# Designing a minibinder against a Chitinophaga Immunity protein 40 domain-containing protein

The target, possibly a single domain of the full protein: MKLVGFIKELDNYDWASPLCNELGEESNAEELVNNIISYLEKGKLILGWMGYFVDLRTQDPIAPHAFLTDGVWVWPSYYLYYLKMYPQYKLDNSFINYLREKNFVIGEILNEDAILNEFIEKLKN

The starting binder, 94 residues long: DLEAEALEIFQELSENENLEELEEAGEEDEAVFEDDNIVVKAKPLEDEDGDEIVILAIFKREGDELKLHSIFFYDGSLDDIEIDEEQIYWFADH

Predicted starting complex, target first:
Amino acid sequence: MKLVGFIKELDNYDWASPLCNELGEESNAEELVNNIISYLEKGKLILGWMGYFVDLRTQDPIAPHAFLTDGVWVWPSYYLYYLKMYPQYKLDNSFINYLREKNFVIGEILNEDAILNEFIEKLKN
Amino acid sequence: DLEAEALEIFQELSENENLEELEEAGEEDEAVFEDDNIVVKAKPLEDEDGDEIVILAIFKREGDELKLHSIFFYDGSLDDIEIDEEQIYWFADH
Repeated sequence: MKLVGFIKELDNYDWASPLCNELGEESNAEELVNNIISYLEKGKLILGWMGYFVDLRTQDPIAPHAFLTDGVWVWPSYYLYYLKMYPQYKLDNSFINYLREKNFVIGEILNEDAILNEFIEKLKN
Repeated sequence: DLEAEALEIFQELSENENLEELEEAGEEDEAVFEDDNIVVKAKPLEDEDGDEIVILAIFKREGDELKLHSIFFYDGSLDDIEIDEEQIYWFADH
């Protein structure tokens, strides 16, 4: 299982990066970002809490407190919000290459229990 | 740590297939949210420090049966719980 889109200020995981480290100088191509967002919106819920993630600046609710998967990667529900908010959000090359190989088509997810167990172990440690 | 305890409980339910037992219990317990398509039931638990955690289970109606769709957690007391319908529908769609 691989992780993408985690921001330390939102999830407070030791392995997550601060938002400022995820912003670059170059803007992403709009079509690429739209394809990524469409893919992320089709993820399957594996873990959640009642409540919402909030925007760091405005304190407005931006996404349910949840984590999604496609059977290989896990991302927080707020990842697509920050991709939209910051055109200069750094993209993970491994994730983007993976999405391109799949033509941005999410397949059927049959291993959600295995992914959840692996993710829980990551969160404990 | 309520988050760590919730994750341990969730992992145990997933690994031991206790989710089927949640489906069977769902018919006799009162729902915390219910409409024509969805039933949400809640079970209060305590972590090792005595702090309360609530497991919520989303069931989808399929004819006369309820099928477990997903579970999620609330760090708090069942007495204080306030159901957010928009969030329930979001969870049910994913």

The site centers on the target's strand L45 to W49, followed by M50, G51 and Y52. Binder strand 4 pairs with this stretch through backbone hydrogen bonds. On one side, binder helix 1 meets the target helix carrying L116, I120 and L123. On the other, binder helix 3 covers target P64, A66 and L68.

Every structure and binding outcome here comes from computation rather than experiment. Each trial makes several substitutions in the template, the best design so far, so their individual effects can only be inferred.

## Trial 1: E8->R + Q11->E + F72->W

Binder E8 grazes target K124, Q11 touches I120 and hydrogen bonds to E121 and K124, and F72 lies against G48 and M50. The variant is predicted to perform worse than the template, which stays. W72 adds target W49, but R8 has no steady partner and E11 only brushes N117. A likely cost is replacing a neutral hydrogen-bonding amide with an acid near target E121.

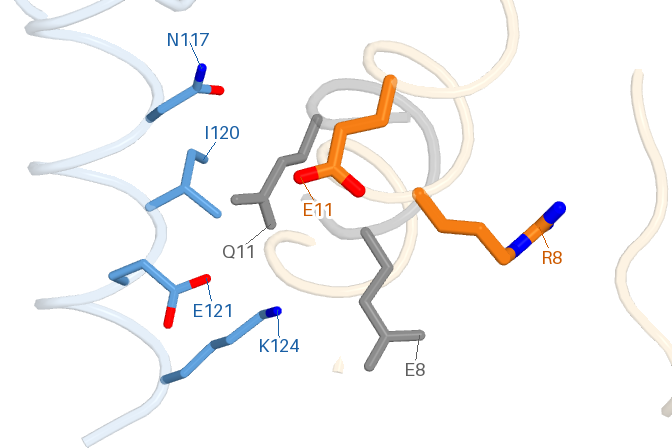
Q11->E and E8->R near target N117, I120, E121 and K124, with old side chains gray, new ones orange and target residues blue. Throughout, dashed lines are the polar contacts of just the one model drawn; the discussion ignores those that don't recur across predictions.

## Trial 2: L7->F + F10->I + Q87->L

Binder L7 contacts target L47, W49, I120 and L123, and F10 contacts L47 and L116. Q87 rests on M50, G51 and Y52 and hydrogen bonds to the backbone of W49 and G51. These substitutions leave predicted binding about the same, and are not kept. F7 loses target W49, I10 loses L47, and L87 trades its hydrogen bonds for contact with P64. New nonpolar contacts, including binder F91 with target G48 and W49, may offset the losses.

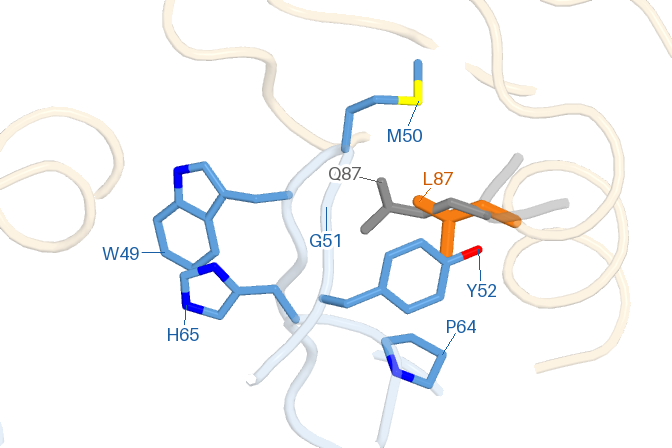
Q87->L beside target W49, M50, G51, Y52, P64 and H65.

## Trial 3: L56->M + F72->K + E86->K

Binder L56 and F72 both touch target M50, F72 also covers G48, and E86 skims Y52. The substitutions make predicted binding far weaker. No reliable complex emerges, so new contacts cannot be read. A charged lysine plausibly suits the nonpolar M50 surface poorly.

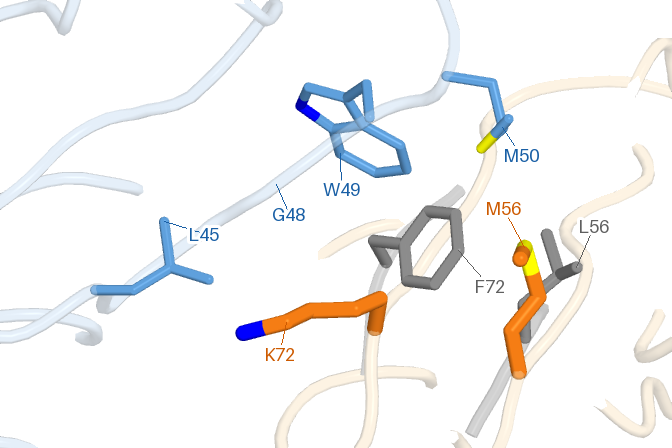
F72->K and L56->M with target L45, G48, W49 and M50.

## Trial 4: S14->N + E82->R + Q87->R

Binder S14 lightly touches target L116 and N117, E82 grazes M50, and Q87 bonds to the W49 and G51 backbone. The variant is predicted to perform far worse than the template. R87 keeps those bonds and N14 gains one to target D113, yet binder F73, I81 and D84 lose their packing against target L47, M50 and Y52, respectively. Arginine's bulk or charge may disturb its neighbors.

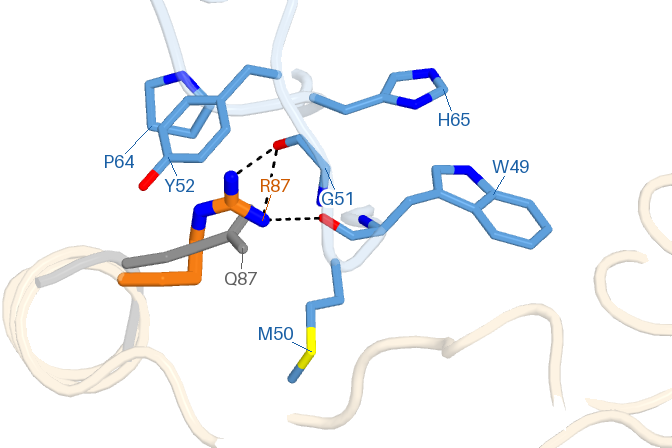
Q87->R among target W49, M50, G51, Y52, P64 and H65.

## Trial 5: L56->Q + D75->E + E82->A

Binder L56 sits against target M50, while D75 and E82 make glancing contact with W49 and M50, respectively. This combination sharply reduces predicted binding. Q56 still reaches M50, but binder L7 loses target W49 and F73 loses L47. A polar amide may be a poor neighbor for methionine, though the contacts do not clearly explain so large a drop.

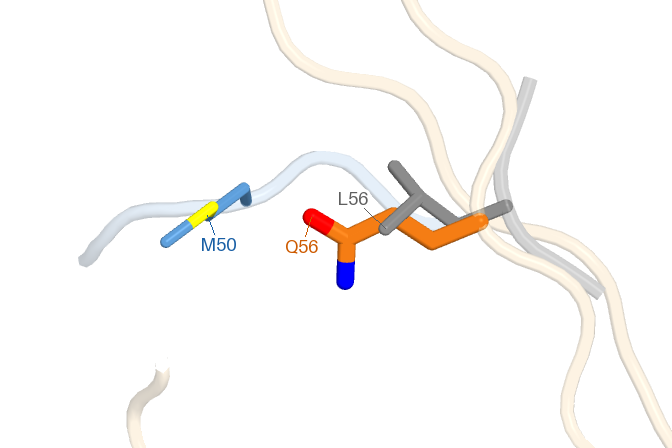
L56->Q next to target M50.

## Trial 6: L7->V + D84->L + F91->V

Binder L7 sits among target L47, W49, I120 and L123, D84 hydrogen bonds to Y52, and F91 rests on L45. The changes make predicted binding much weaker, and the model cannot place the binder confidently. The valines may leave gaps on both flanks of the site, and leucine cannot replace aspartate's hydrogen bond.

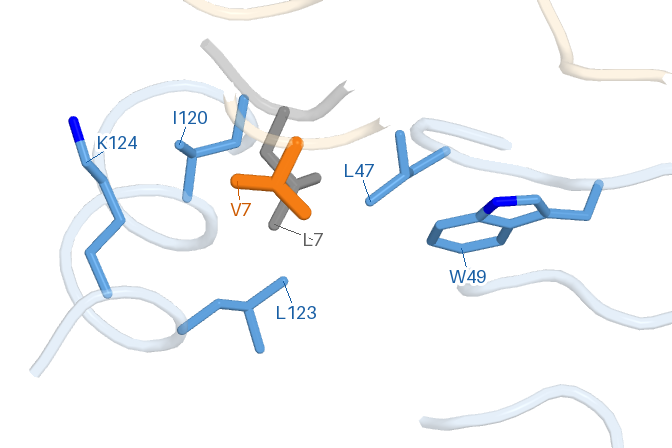
L7->V with target L47, W49, I120, L123 and K124.

## Trial 7: F72->N + Y74->V + I83->V

Binder F72, Y74 and, marginally, I83 all touch target M50, with F72 also on G48. The variant is predicted to perform worse than the template. V74 retains M50, but N72 keeps only G48, and binder V83 and I81 come away. Thinner coverage of the methionine probably costs more than its new contact with binder F91 returns.

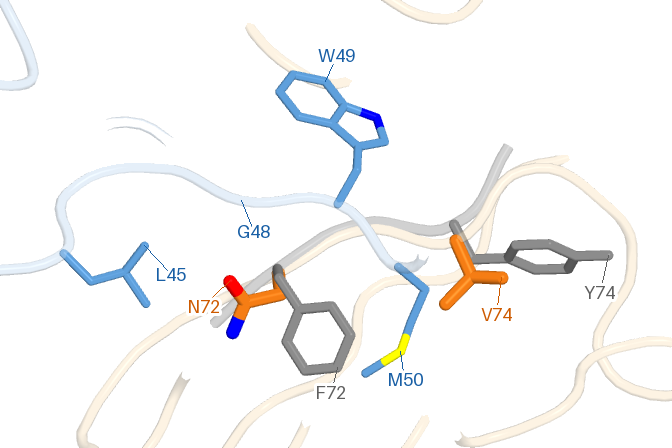
F72->N and Y74->V beside target L45, G48, W49 and M50.

## Trial 8: E3->A + Q87->H + F91->W

Binder E3 hydrogen bonds to target Y13 and touches W49, Q87 bonds to the W49 and G51 backbone, and F91 contacts L45. Together the substitutions greatly reduce predicted binding. A3 and H87 lose those bonds, as binder Q11 does with target E121, while W91 adds G48. Since L87 also lacks the backbone bonds in trial 2, crowding by the larger rings or the other losses may matter more.

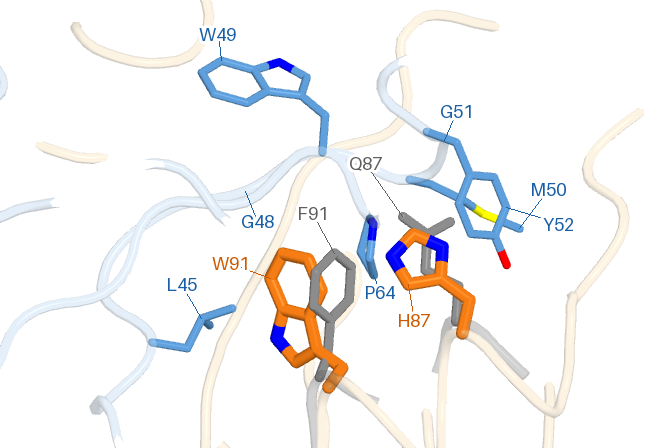
Q87->H and F91->W with target L45, G48, W49, M50, G51, Y52 and P64.

## Trial 9: E8->P + Y74->D + W90->M

Binder E8 skims target K124, Y74 lies on M50, and W90 spans P64, A66, L68 and S77. This set makes predicted binding far weaker, with no trustworthy placement. Each change is suspect: proline disrupts helices, aspartate puts charge beside M50, and methionine lacks tryptophan's broad face.

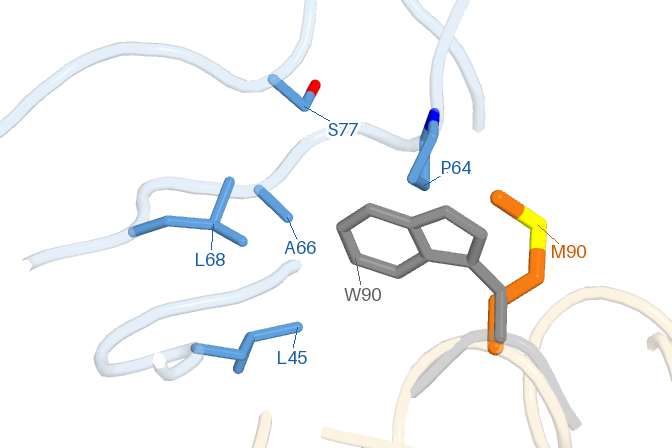
W90->M against target L45, P64, A66, L68 and S77.

## Trial 10: E3->Q + F73->R + F91->D

Binder E3 meets target Y13 and W49, and F91 meets L45. F73 contacts L47 and W49 while its backbone pairs with G48 and M50. The variant is predicted to perform far worse than the template, and its docking is uncertain. Two aromatic rings become charged groups against nonpolar surface, probably at a heavy cost in lost hydration.

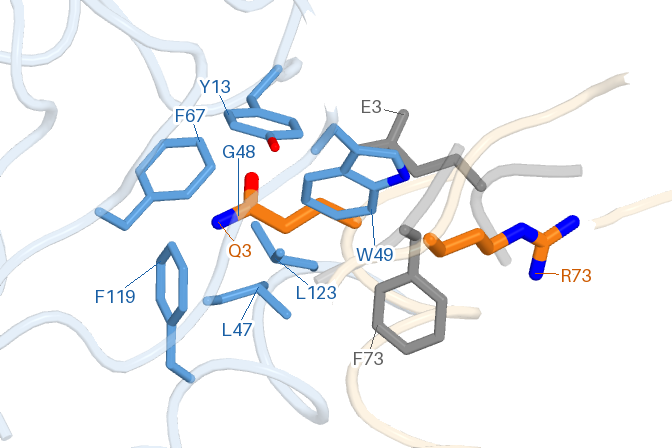
E3->Q and F73->R, overlaid on the earlier design's pose, with target Y13, L47, G48, W49, F67, F119 and L123.

## Trial 11: F72->K + Q87->W + H94->Y

Binder F72 covers target G48 and M50, and Q87 lies along W49 to Y52. H94 touches L68 and forms a backbone hydrogen bond with L45. These changes strongly reduce predicted binding, leaving no dependable model of the complex. Lysine again replaces the ring over M50, and tryptophan may be too large for position 87.

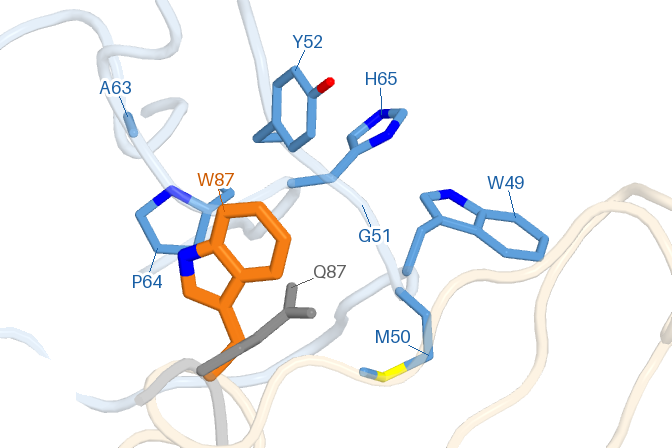
Q87->W near target W49, M50, G51, Y52, A63, P64 and H65.

## Trial 12: L7->M + Y74->W + H94->V

Binder L7 touches target L47, W49, I120 and L123, Y74 touches M50, and H94 holds L45 and L68. The substitutions make predicted binding much weaker. W74 keeps M50, but M7 reaches only L116 and I120, and V94 detaches. Binder Q11 also loses target I120 and E121, suggesting that both helix 1 and the C-terminus loosen.

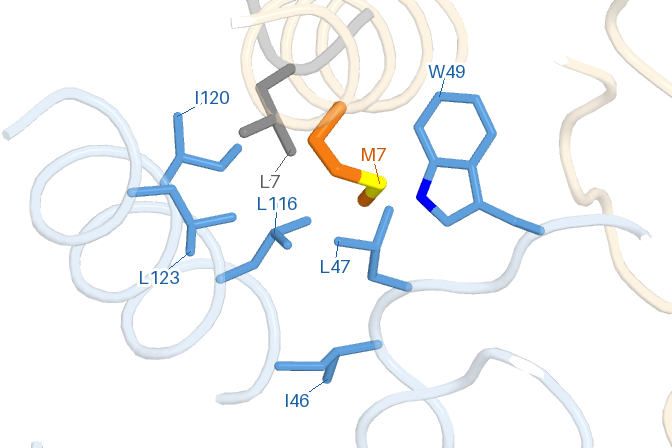
L7->M among target I46, L47, W49, L116, I120 and L123.

## Trial 13: F72->T + Y74->G + D84->P

Binder F72 and Y74 flank target M50, and D84 hydrogen bonds to Y52. The variant is predicted to perform far worse than the template. T72 touches only target G48, G74 hardly reaches M50, and P84 loses the bond. Removing both rings probably exposes the methionine, and glycine may also destabilize the strand.

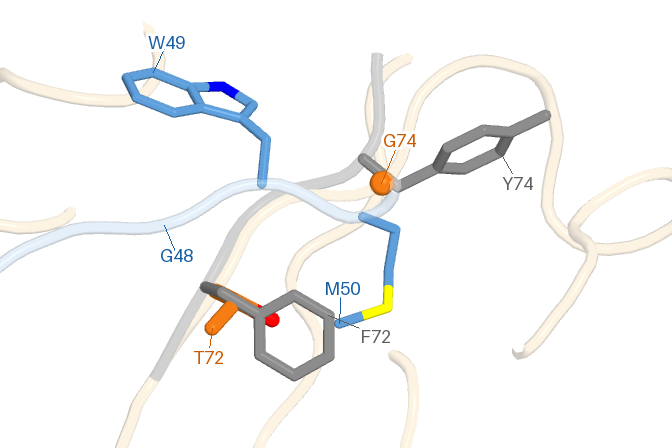
F72->T and Y74->G beside target G48, W49 and M50.

## Trial 14: E3->D + E82->R + H94->M

Binder E3 engages target Y13 and W49, E82 brushes M50, and H94 pairs with the L45 backbone. This combination greatly reduces predicted binding. D3 and R82 have no steady partners. M94 touches target P64, A66 and L68 but gives up the backbone bond, so its extra packing apparently cannot offset the losses at both ends of the binder.

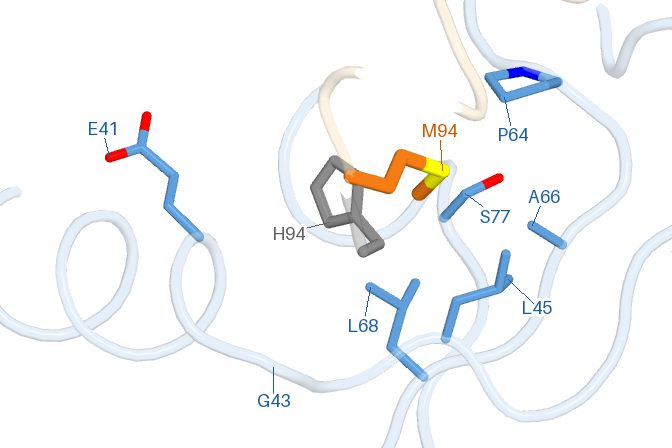
H94->M with target E41, G43, L45, P64, A66, L68 and S77.

## Trial 15: Q11->D + L56->I + I81->V

Binder Q11 contacts target I120, E121 and K124, while L56 and I81 border M50. The changes make predicted binding weaker. D11 forms a salt bridge with target K124 but loses I120 and E121, and both I56 and V81 retreat from M50. As in trial 1, an acid seems a poor substitute for glutamine here.

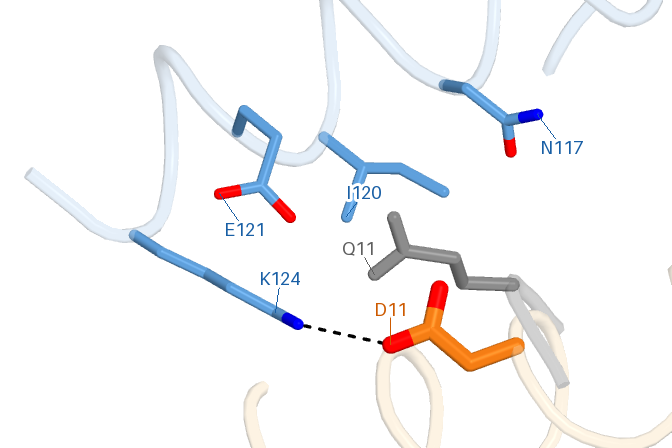
Q11->D near target N117, I120, E121 and K124.

## Trial 16: A4->N + F10->V + I88->V

Binder F10 lies against target L47 and L116, while A4 and I88 have no steady target contact. The variant is predicted to perform better than the template and replaces it. V10 touches target I120 and N4 touches K124. Binder E8 gains a salt bridge with K124 and S14 a hydrogen bond to D113, while L7 leaves L47 and W49. The smaller residue at 10 may let helix 1 settle along the target helix, although I10 brings no net gain in trial 2.

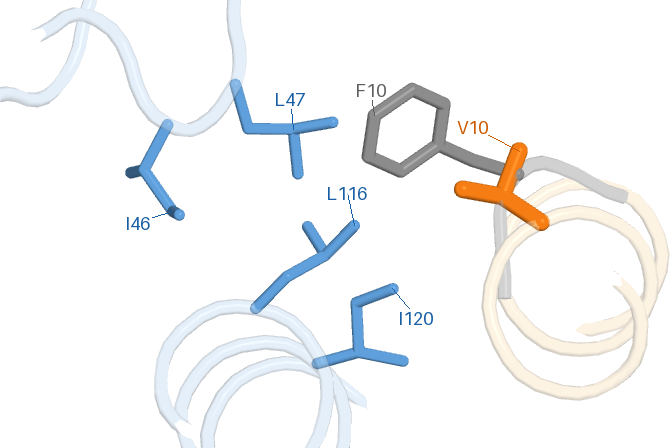
F10->V with target I46, L47, L116 and I120.

## Trial 17: I58->L + S70->V + I71->V

In the new template, binder S70 touches target L45, I71 grazes L47 and G48, and I58 has no steady target partner. These substitutions boost predicted binding, and all are carried forward. V70 contacts target L45 and I46, V71 forms a backbone hydrogen bond with G48, and L58 remains off the interface. Binder L56 and I83 also gain contact with target M50. Valine favors strands and suits nonpolar neighbors, so tighter strand pairing is a plausible reason.

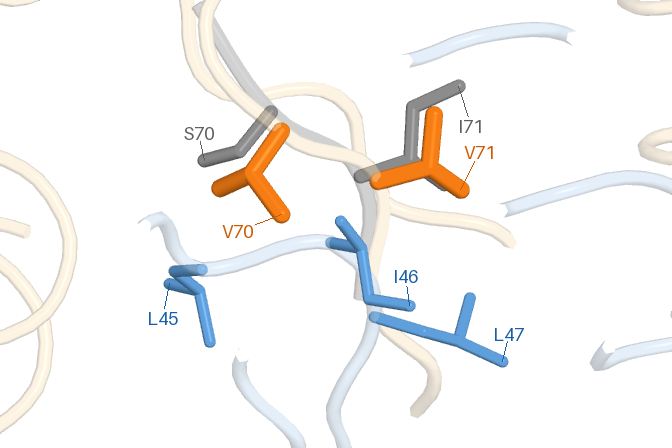
S70->V and I71->V along target L45, I46 and L47.

## Trial 18: V10->W + E17->Y + F72->S

Binder V10 touches target I120, E17 skims D113, and F72 now covers G48, W49 and M50. The changes make predicted binding far weaker, so the template stays. S72 retains only target G48, and Y17 finds no partner. W10 adds L116, but its bulk may displace helix 1, since binder L7 and E8 lose their packing against target K124.

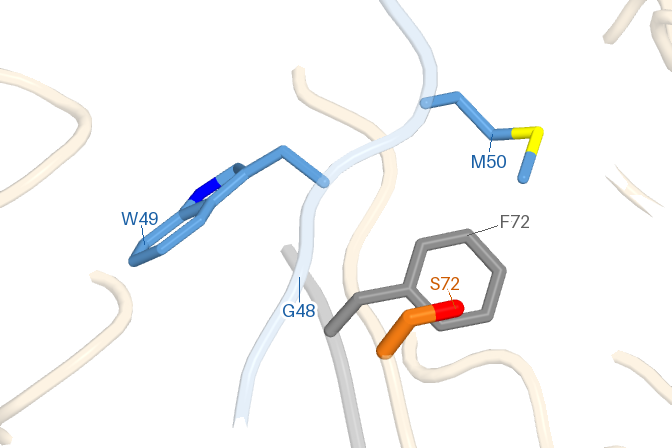
F72->S beside target G48, W49 and M50.

## Trial 19: E17->F + F72->L + E86->K

Binder F72 spans target G48, W49 and M50, while E17 and E86 lightly touch D113 and Y52, respectively. The variant is predicted to perform far worse than the template, and no arrangement is modelled with confidence. Leucine may not replace the flat ring, but removing two acids could also contribute.

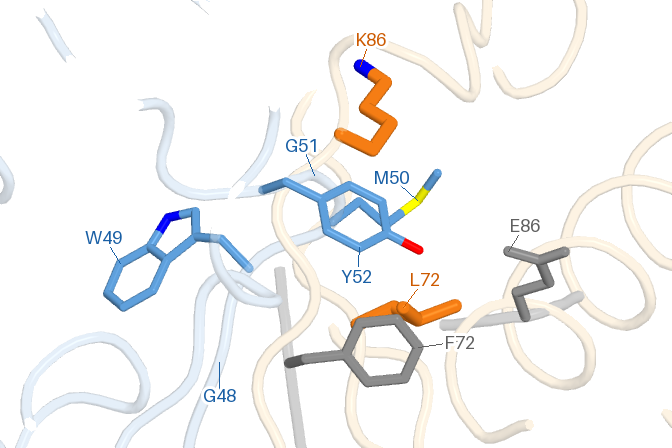
F72->L and E86->K, overlaid on the earlier design's pose, with target G48, W49, M50, G51 and Y52.

## The final design

The best design comes from trial 17 and carries A4->N + F10->V + I58->L + S70->V + I71->V + I88->V. Its interface is confidently modelled, and its predicted binding is far better than at the start.

Final sequence: DLENEALEIVQELSENENLEELEEAGEEDEAVFEDDNIVVKAKPLEDEDGDEIVILALFKREGDELKLHVVFFYDGSLDDIEIDEEQVYWFADH

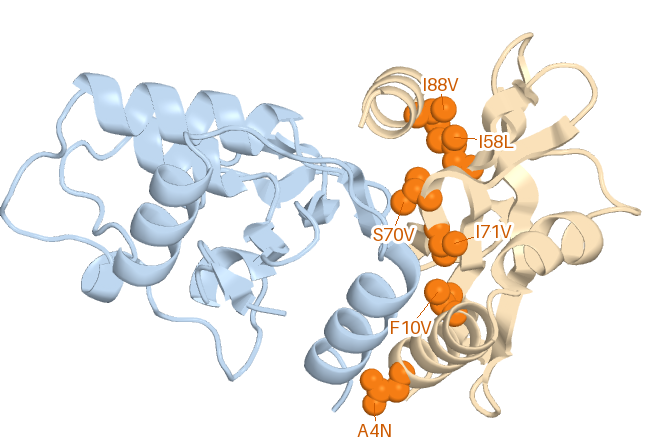
The final complex, with the target pale blue, the binder pale orange and side chains that differ from the start as orange spheres.

## What this target wants from a binder

The predictions favor a binder strand that pairs with target G48 and M50, with valines at binder positions 70 and 71 and aromatic F72, F73 and Y74. Target M50 is best surrounded by nonpolar side chains, including binder L56, I81 and I83. Every variant replacing F72 fares worse, though always alongside other substitutions.

Along the target helix, the predictions favor binder L7 and a compact nonpolar residue at 10 against target I120, neutral Q11 bonding to E121 and K124, and N4 and E8 beside K124. Binder E3 lies against target W49.

On the other flank, they favor binder W90 and F91 over the target patch of L45, P64, A66 and L68, with H94 pairing to the L45 backbone. Binder D84 hydrogen bonds to target Y52, and position 87 suits a medium-sized, uncharged residue such as glutamine or leucine.

The predictions argue against charges on the nonpolar center, acids at binder position 11, oversized residues at 10 or 87, and shrinking the side chains around target M50.